Target, a carrier domain-containing protein from Pseudomonas: MNRTDIQLYIHSTIEQQLAAQQSDAPHLDLAQLFNCLERLFGVQLDPDRVLRQVSTINDLSRVIQSMTLPDRASA

Starting binder, a 116-residue nanobody: EVQLVESGGGLVQAGGSLGLSCSASGLVSTILLVGWYRQAPGKQREFVARIWNDGLLGYADTVKGRFTISRDNAKNTVYLQMNSLKPEDTAVYYCSSLTLRSESYWGQGTLVTVSS

Co-folded model of the target and the binder:
Amino acid sequence: MNRTDIQLYIHSTIEQQLAAQQSDAPHLDLAQLFNCLERLFGVQLDPDRVLRQVSTINDLSRVIQSMTLPDRASA
Amino acid sequence: EVQLVESGGGLVQAGGSLGLSCSASGLVSTILLVGWYRQAPGKQREFVARIWNDGLLGYADTVKGRFTISRDNAKNTVYLQMNSLKPEDTAVYYCSSLTLRSESYWGQGTLVTVSS
């Protein structure tokens, strides 16, 4: 799966949470977010470990892509 | 940590236009999105518009077609252009940022008053 598709799915997942918060300050349910991404991409993501290393959707998409490329990384 | 400062609020007649700015400083590379919210007296704060760090945009239905959010990355500044203003747009407008770690930061707010 290419990085653009991964970024699109991450954006869509986050936007769905934000849309439900119409009158509230923005926040992310990180457990729900990462569970959704694990199911969607078939990967294992530890939020505490991953978020220590990434701060952007671009970086998160690189991490997820590396886990889904069997000829490039031993996953 | 991120600091946000709004500017550009003021008094404007109905049908007029006003541009708001939100300048960001501090750990700006951690910002996932910047949003505008507003709070009228006696009402809950409500979402107005947001811009993602990759350029995706979102708008509340009540402002679609009238408000435009944009960004100048060189200045770390997000803009809200408000056109066709109505008295019901009167509120304190807040800039907010969100990180991928679910950290929210807020500016002090800038008052927009739309007279009929």
């Amino acid at each position: 799966m290419n990085r653009t598709d991964i970024q699109l799915y991450i954006h869509s997942t986050i936007e769905q949470q934000l849309a439900a918060q119409q009158s509230d300050a923005p926040h992310l349910d990180l457990a729900q977010l990462f569970n959704c991404l694990e199911r969607l991409f078939g990967v294992q993501l530890d939020p505490d470990r991953v978020l220590r290393q990434v701060s952007t959707i671009n970086d998160l998409s690189r991490v997820i892509q590396s886990m889904t490329l069997p000829d490039r990384a031993s996953a | 940590e991120v600091q946000l400062v709004e500017s550009g609020g003021g008094l404007v007649q109905a049908g007029g236009s006003l541009g708001l700015s939100c300048s960001a400083s501090g750990l700006v590379s951690t910002i996932l999105l910047v949003g505008w919210y507003r709070q009228a007296p006696g009402k809950q704060r409500e979402f107005v518009a947001r811009i993602w760090n990759d350029g995706l945009l979102g708008y509340a239905d009540t402002v679609k077609g009238r408000f435009t959010i944009s960004r100048d990355n060189a200045k770390n500044t997000v803009y809200l252009q408000m056109n066709s203003l109505k008295p019901e747009d009167t509120a304190v407008y807040y800039c907010s940022s969100l990180t991928l770690r679910s950290e929210s930061y807020w500016g002090q707010g800038t008052l927009v008053t739309v007279s009929s």

The site on the target comprised a helical face bearing H11, I14, E15 and L18, a loop from Q22 to L28, and a stretch from L51 to L60. Both chains are numbered sequentially, without an antibody numbering scheme. All structures were modelled, and each change in binding is a computed judgement of the interface, not a measurement. Every variant was built on and compared with the parent, the best design up to that point.

The first variant combined W52S in CDR2 with L100I in CDR3. W52 had lain against target H11, I14, E15, L18 and I57 and hydrogen-bonded to E15, while L100 had touched target L51, S55, T56 and L60. The pair ranked worse. S52 only grazed H11, and I100 kept just S55 and L60. Losing the large ring was a plausible cause, though neither mutation was tested alone.

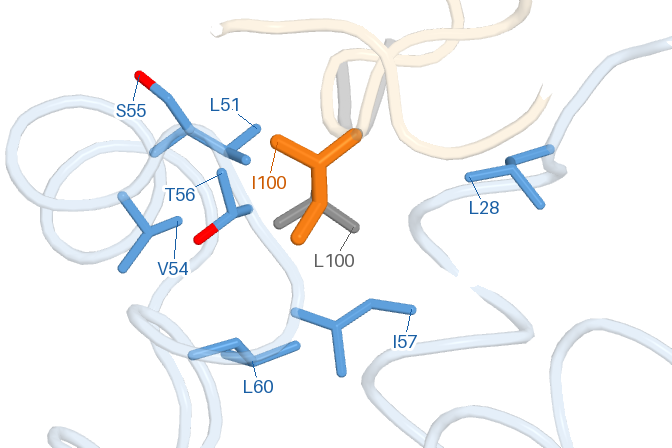
L100I near target L51, S55, T56 and L60, with the old side chain gray, the new one orange and target residues blue. Only one of the repeated predictions is pictured each time, with dashes for its possible hydrogen bonds; a bond that most other predictions lack is treated as absent in the text.

R50K changed a CDR2 arginine that formed a salt bridge with target E15 and rested on L18. The modelled interaction got weaker. Lysine kept the salt bridge but lost L18, although binder L32 gained target I14. Charge alone was apparently insufficient, and arginine's longer reach and flat end may have mattered.

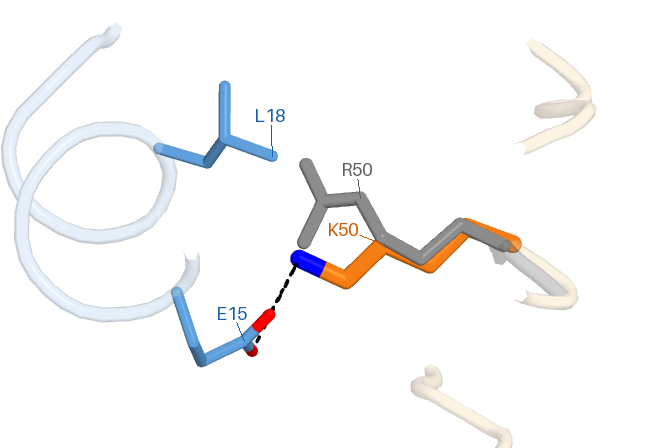
R50K beside target E15 and L18.

W52F replaced the tryptophan on the target's H11–L18 face with a smaller aromatic residue. It was predicted to be harmless and was not kept. F52 touched only H11 and I14, with no hydrogen bond to E15, suggesting that a single ring could do much of tryptophan's work.

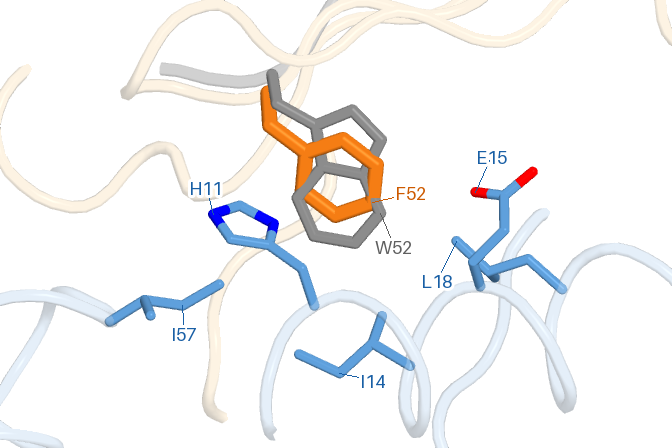
W52F with target H11, I14, E15, L18 and I57.

W52Y put tyrosine in place of the same E15-bonded tryptophan. This variant came out ahead in the prediction and became the parent. Y52 lay on target H11 and hydrogen-bonded to E15, while binder L32 and L98 gained target I14 and L18, respectively. Tyrosine may have combined the fit of a compact ring with a hydrogen-bond donor that phenylalanine lacked.

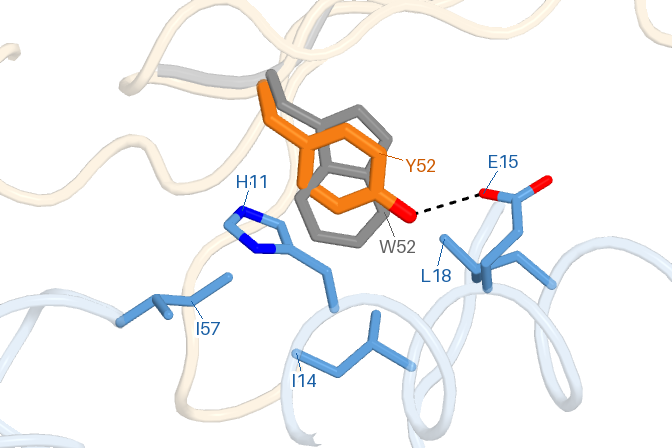
W52Y with target H11, I14, E15, L18 and I57.

S104T added a methyl group to a CDR3 serine that, in this parent, only brushed target P26. The ranking was essentially unchanged, and serine stayed. T104 contacted P26 and hydrogen-bonded to its backbone, but these additions brought no evident benefit.

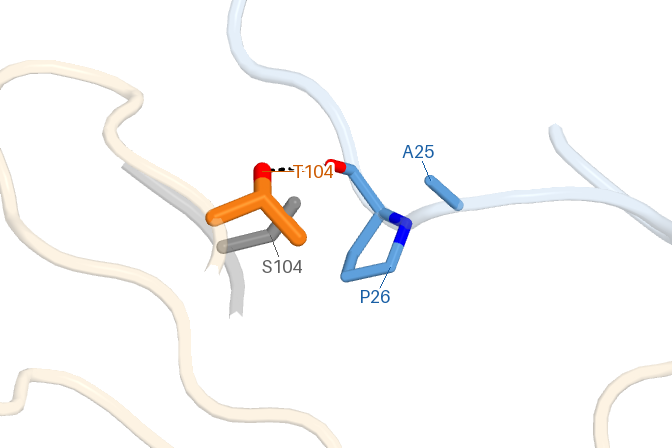
S104T next to target A25 and P26.

T30I altered a CDR1 residue in marginal contact with target S55. The prediction was about level with the parent, which was retained. I30 remained just as peripheral, probably leaving its extra hydrophobic surface unused. Binder Y37 picked up target D24.

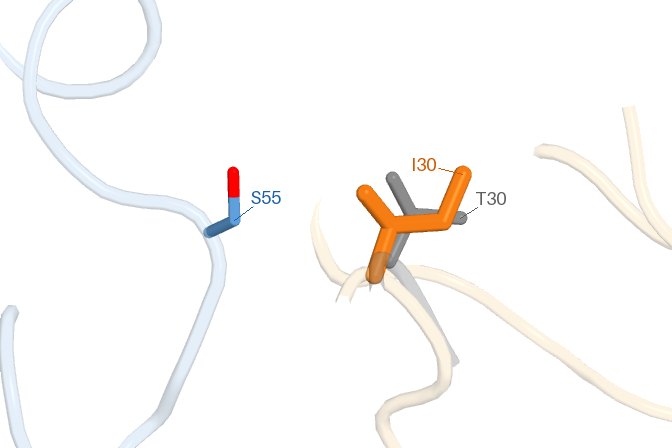
T30I near target S55.

Y52H, L98Y and L100Y were introduced together. Y52 had engaged target H11 and E15; in CDR3, L98 had touched target L18, P26 and L28, and L100 had touched L51, S55 and T56. The variant ranked far worse, and no reliable binding pose emerged. Two bulky tyrosines may have crowded the leucine sites, but the change at position 52 could also have been responsible.

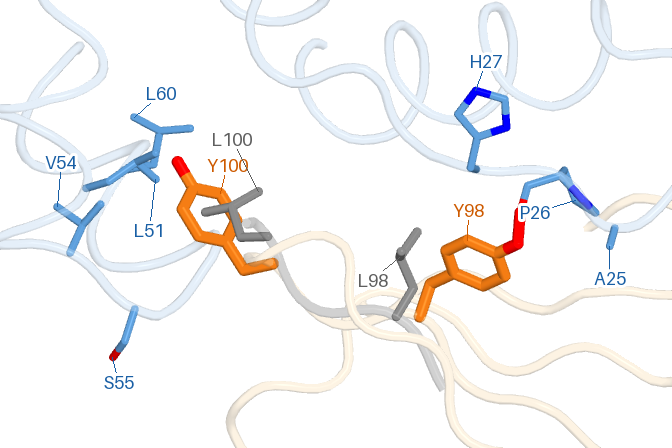
L100Y and L98Y among target A25, P26, H27, L51, V54, S55 and L60.

T99S and S102G both shortened CDR3 side chains. T99 had only skimmed target L28, whereas S102 had hydrogen-bonded to target H27 and the L28 backbone and touched L28 and L30. Together they were expected to reduce affinity. S99 stayed marginal, and G102 lost the hydrogen bonds and nearly all contact. That loss, perhaps with added loop flexibility, was the likelier explanation.

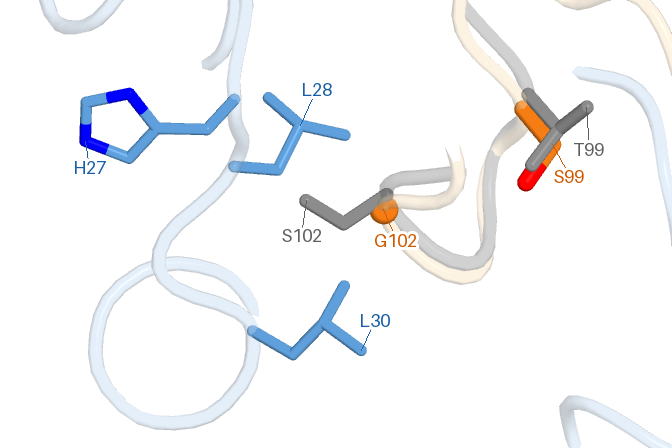
S102G and T99S by target H27, L28 and L30.

Another variant carried N53D, L56F and S102N. In CDR2, N53 had scarcely reached target T56 and L56 had leaned on target H11; S102 had held the target loop at H27 and L28. The modelled interaction was about as strong as before, so the set was not adopted. D53 hydrogen-bonded to target T56 and the backbone of I57 and N58, F56 stayed on H11, and N102 kept the bond to the L28 backbone. Binder L32 exchanged target I14 for T56, and L98 lost target L18, so gains and losses may have cancelled.

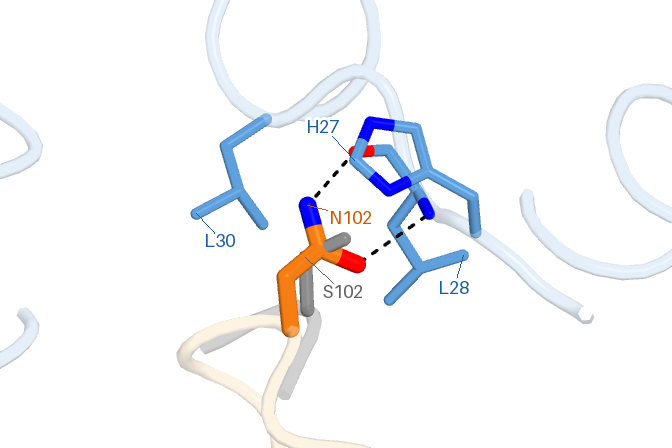
S102N with target H27, L28 and L30.

N53D was then paired with L56R, again replacing the asparagine near target T56 and the leucine on target H11. This combination ranked better and was carried forward. D53 touched target T56 and I57 and hydrogen-bonded to the I57 backbone, while R56 extended across H11 to L8. Aspartate can accept hydrogen bonds from exposed backbone NH groups, and arginine's length suited the span along the helix. Either could have contributed, although N53D had brought no net gain in its earlier combination.

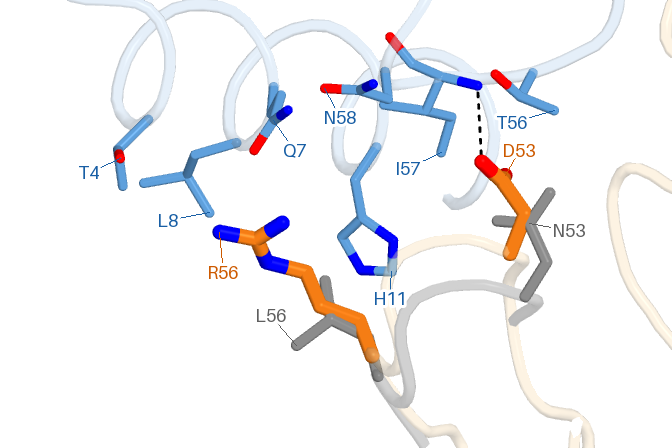
L56R and N53D with target L8, H11, T56, I57 and N58.

S102W placed a large ring where serine had touched target L28 and hydrogen-bonded to its backbone. It came out far behind in the prediction. W102 lay against target L28 and L30 without that bond, and although binder L100 gained target V54 and T56, R101 lost its packing against target L51. Hydrophobic bulk seemed a poor substitute for a small polar group here.

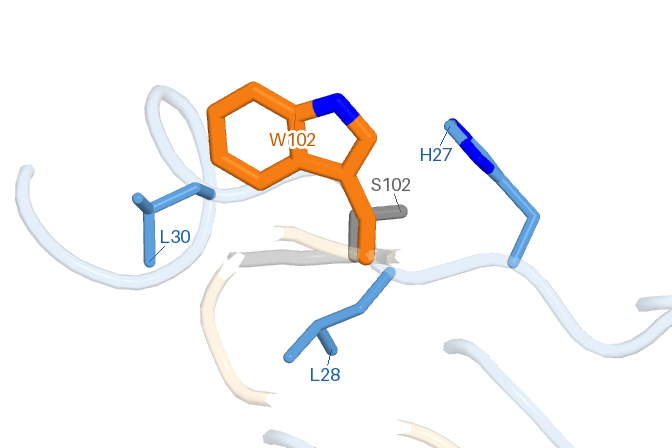
S102W against target H27, L28 and L30.

L32F and L100S changed a CDR1 leucine resting on target I14 and I57 and the CDR3 leucine on target L51 and S55. The pair was predicted to be very harmful, and the binder could not be placed with confidence. Crowding by phenylalanine, loss of hydrophobic cover with serine, or both could have been the cause.

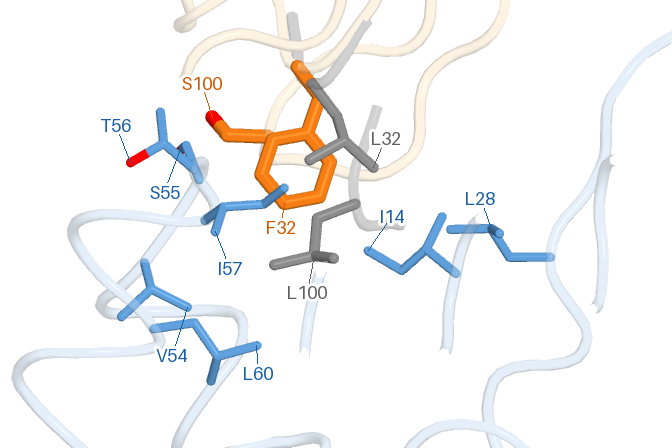
L32F and L100S overlaid on the parent's pose, with target I14, S55, I57 and L60.

L57A trimmed a CDR2 leucine that had no consistent contact with the target. The prediction barely moved, and the parent stood. A57 likewise stayed clear of the target, as would fit a position outside the interface. Elsewhere, binder S102 regained its hydrogen bond to target H27.

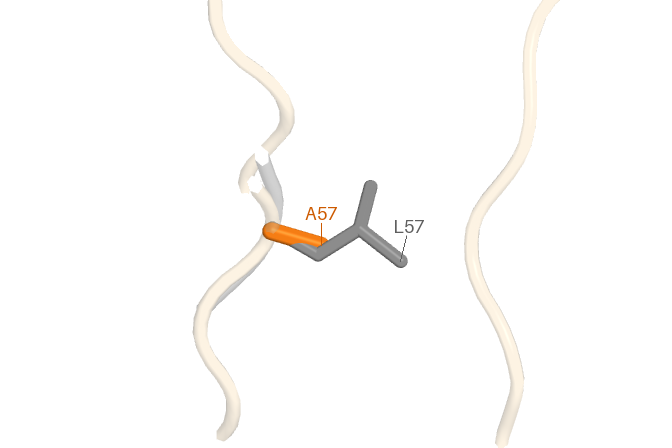
L57A, with no target residue close enough to be drawn.

T30R, S96L and S102N were tested as a set. T30 and the CDR3 residue S96 had made only glancing contact with target S55 and P26, respectively, while S102 had bonded to the target L28 backbone. The set was expected to enhance affinity and became the parent. R30 reached S55, L96 covered target A25 and P26, and N102 kept the backbone bond while touching H27 and L28. Binder D53 gained a hydrogen bond to target T56, and W106 lost target P26. Longer side chains probably filled out the edges of the interface, but their separate contributions were not resolved.

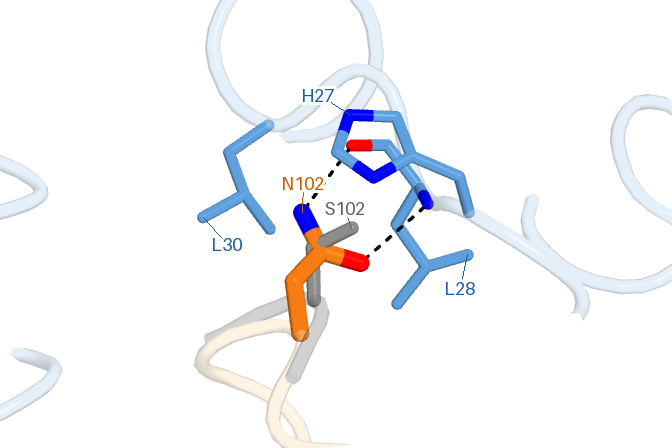
S102N beside target H27, L28 and L30.

S29D accompanied R50M. S29, in CDR1, had lightly touched target T56, and R50 had paired with target E15 and contacted L18. The modelled interaction became much weaker. D29 made no lasting contact, and M50 touched E15 but could form no salt bridge. Binder D54 gained a hydrogen bond to target H11, but L32 lost target I14 and framework F47 lost target Q22. Leaving E15 without its positive partner was the likely problem, though S29D may have added to it.

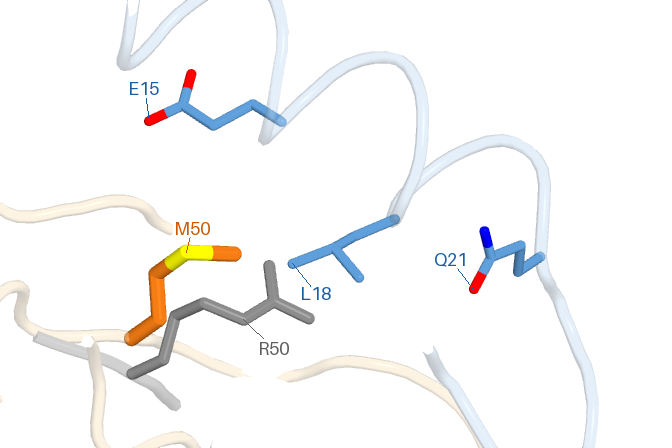
R50M with target E15, L18 and Q21.

L33N, Y52L and S104V were combined. Binder L33, in CDR1, and S104 had only grazed target L18 and A25, respectively, whereas Y52 had covered target H11, I14 and I57 and hydrogen-bonded to E15. The variant fell far behind in the prediction and gave no dependable pose. Loss of the aromatic ring was a reasonable suspect, but the other two mutations could not be excluded.

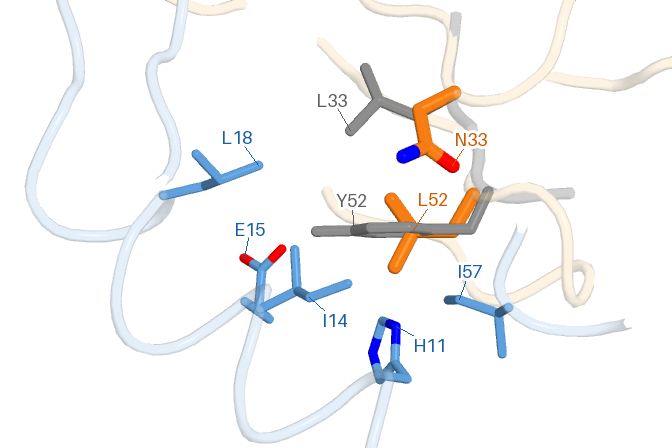
Y52L and L33N overlaid on the parent's pose, with target H11, I14, E15, L18 and I57.

The best design overall carried T30R, W52Y, N53D, L56R, S96L and S102N. It ranked far better than the starting nanobody, and its interface was predicted with confidence.

Final sequence: EVQLVESGGGLVQAGGSLGLSCSASGLVSRILLVGWYRQAPGKQREFVARIYDDGRLGYADTVKGRFTISRDNAKNTVYLQMNSLKPEDTAVYYCLSLTLRNESYWGQGTLVTVSS

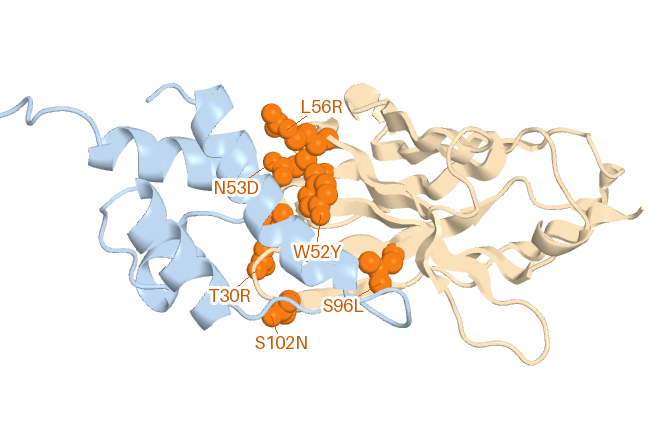
The final complex, with the target pale blue, the binder pale orange and the side chains that differ from the start as orange spheres.

Against this target, the predictions favored arginine at binder position 50, pairing with target E15 and reaching L18, and an aromatic residue at 52 over target H11 and I14, preferably tyrosine bonded to E15. They also favored a small polar residue at binder 102, serine or asparagine, able to hydrogen-bond to the target L28 backbone. Binder leucines 32, 98 and 100 supplied hydrophobic contact with target I14 and I57, P26, and L51, respectively, and every variant that replaced any of them ranked worse, always with more than one mutation present. Binder D53 at the target I57 backbone, R56 along target L8 and H11, L96 on target A25 and P26, and R30 on target S55 were favored only as parts of combinations. The clearest substitutions to avoid were lysine at binder 50 and tryptophan at 102; methionine at 50, glycine at 102, and serine, histidine or leucine at 52 were suspect on evidence from combined mutations.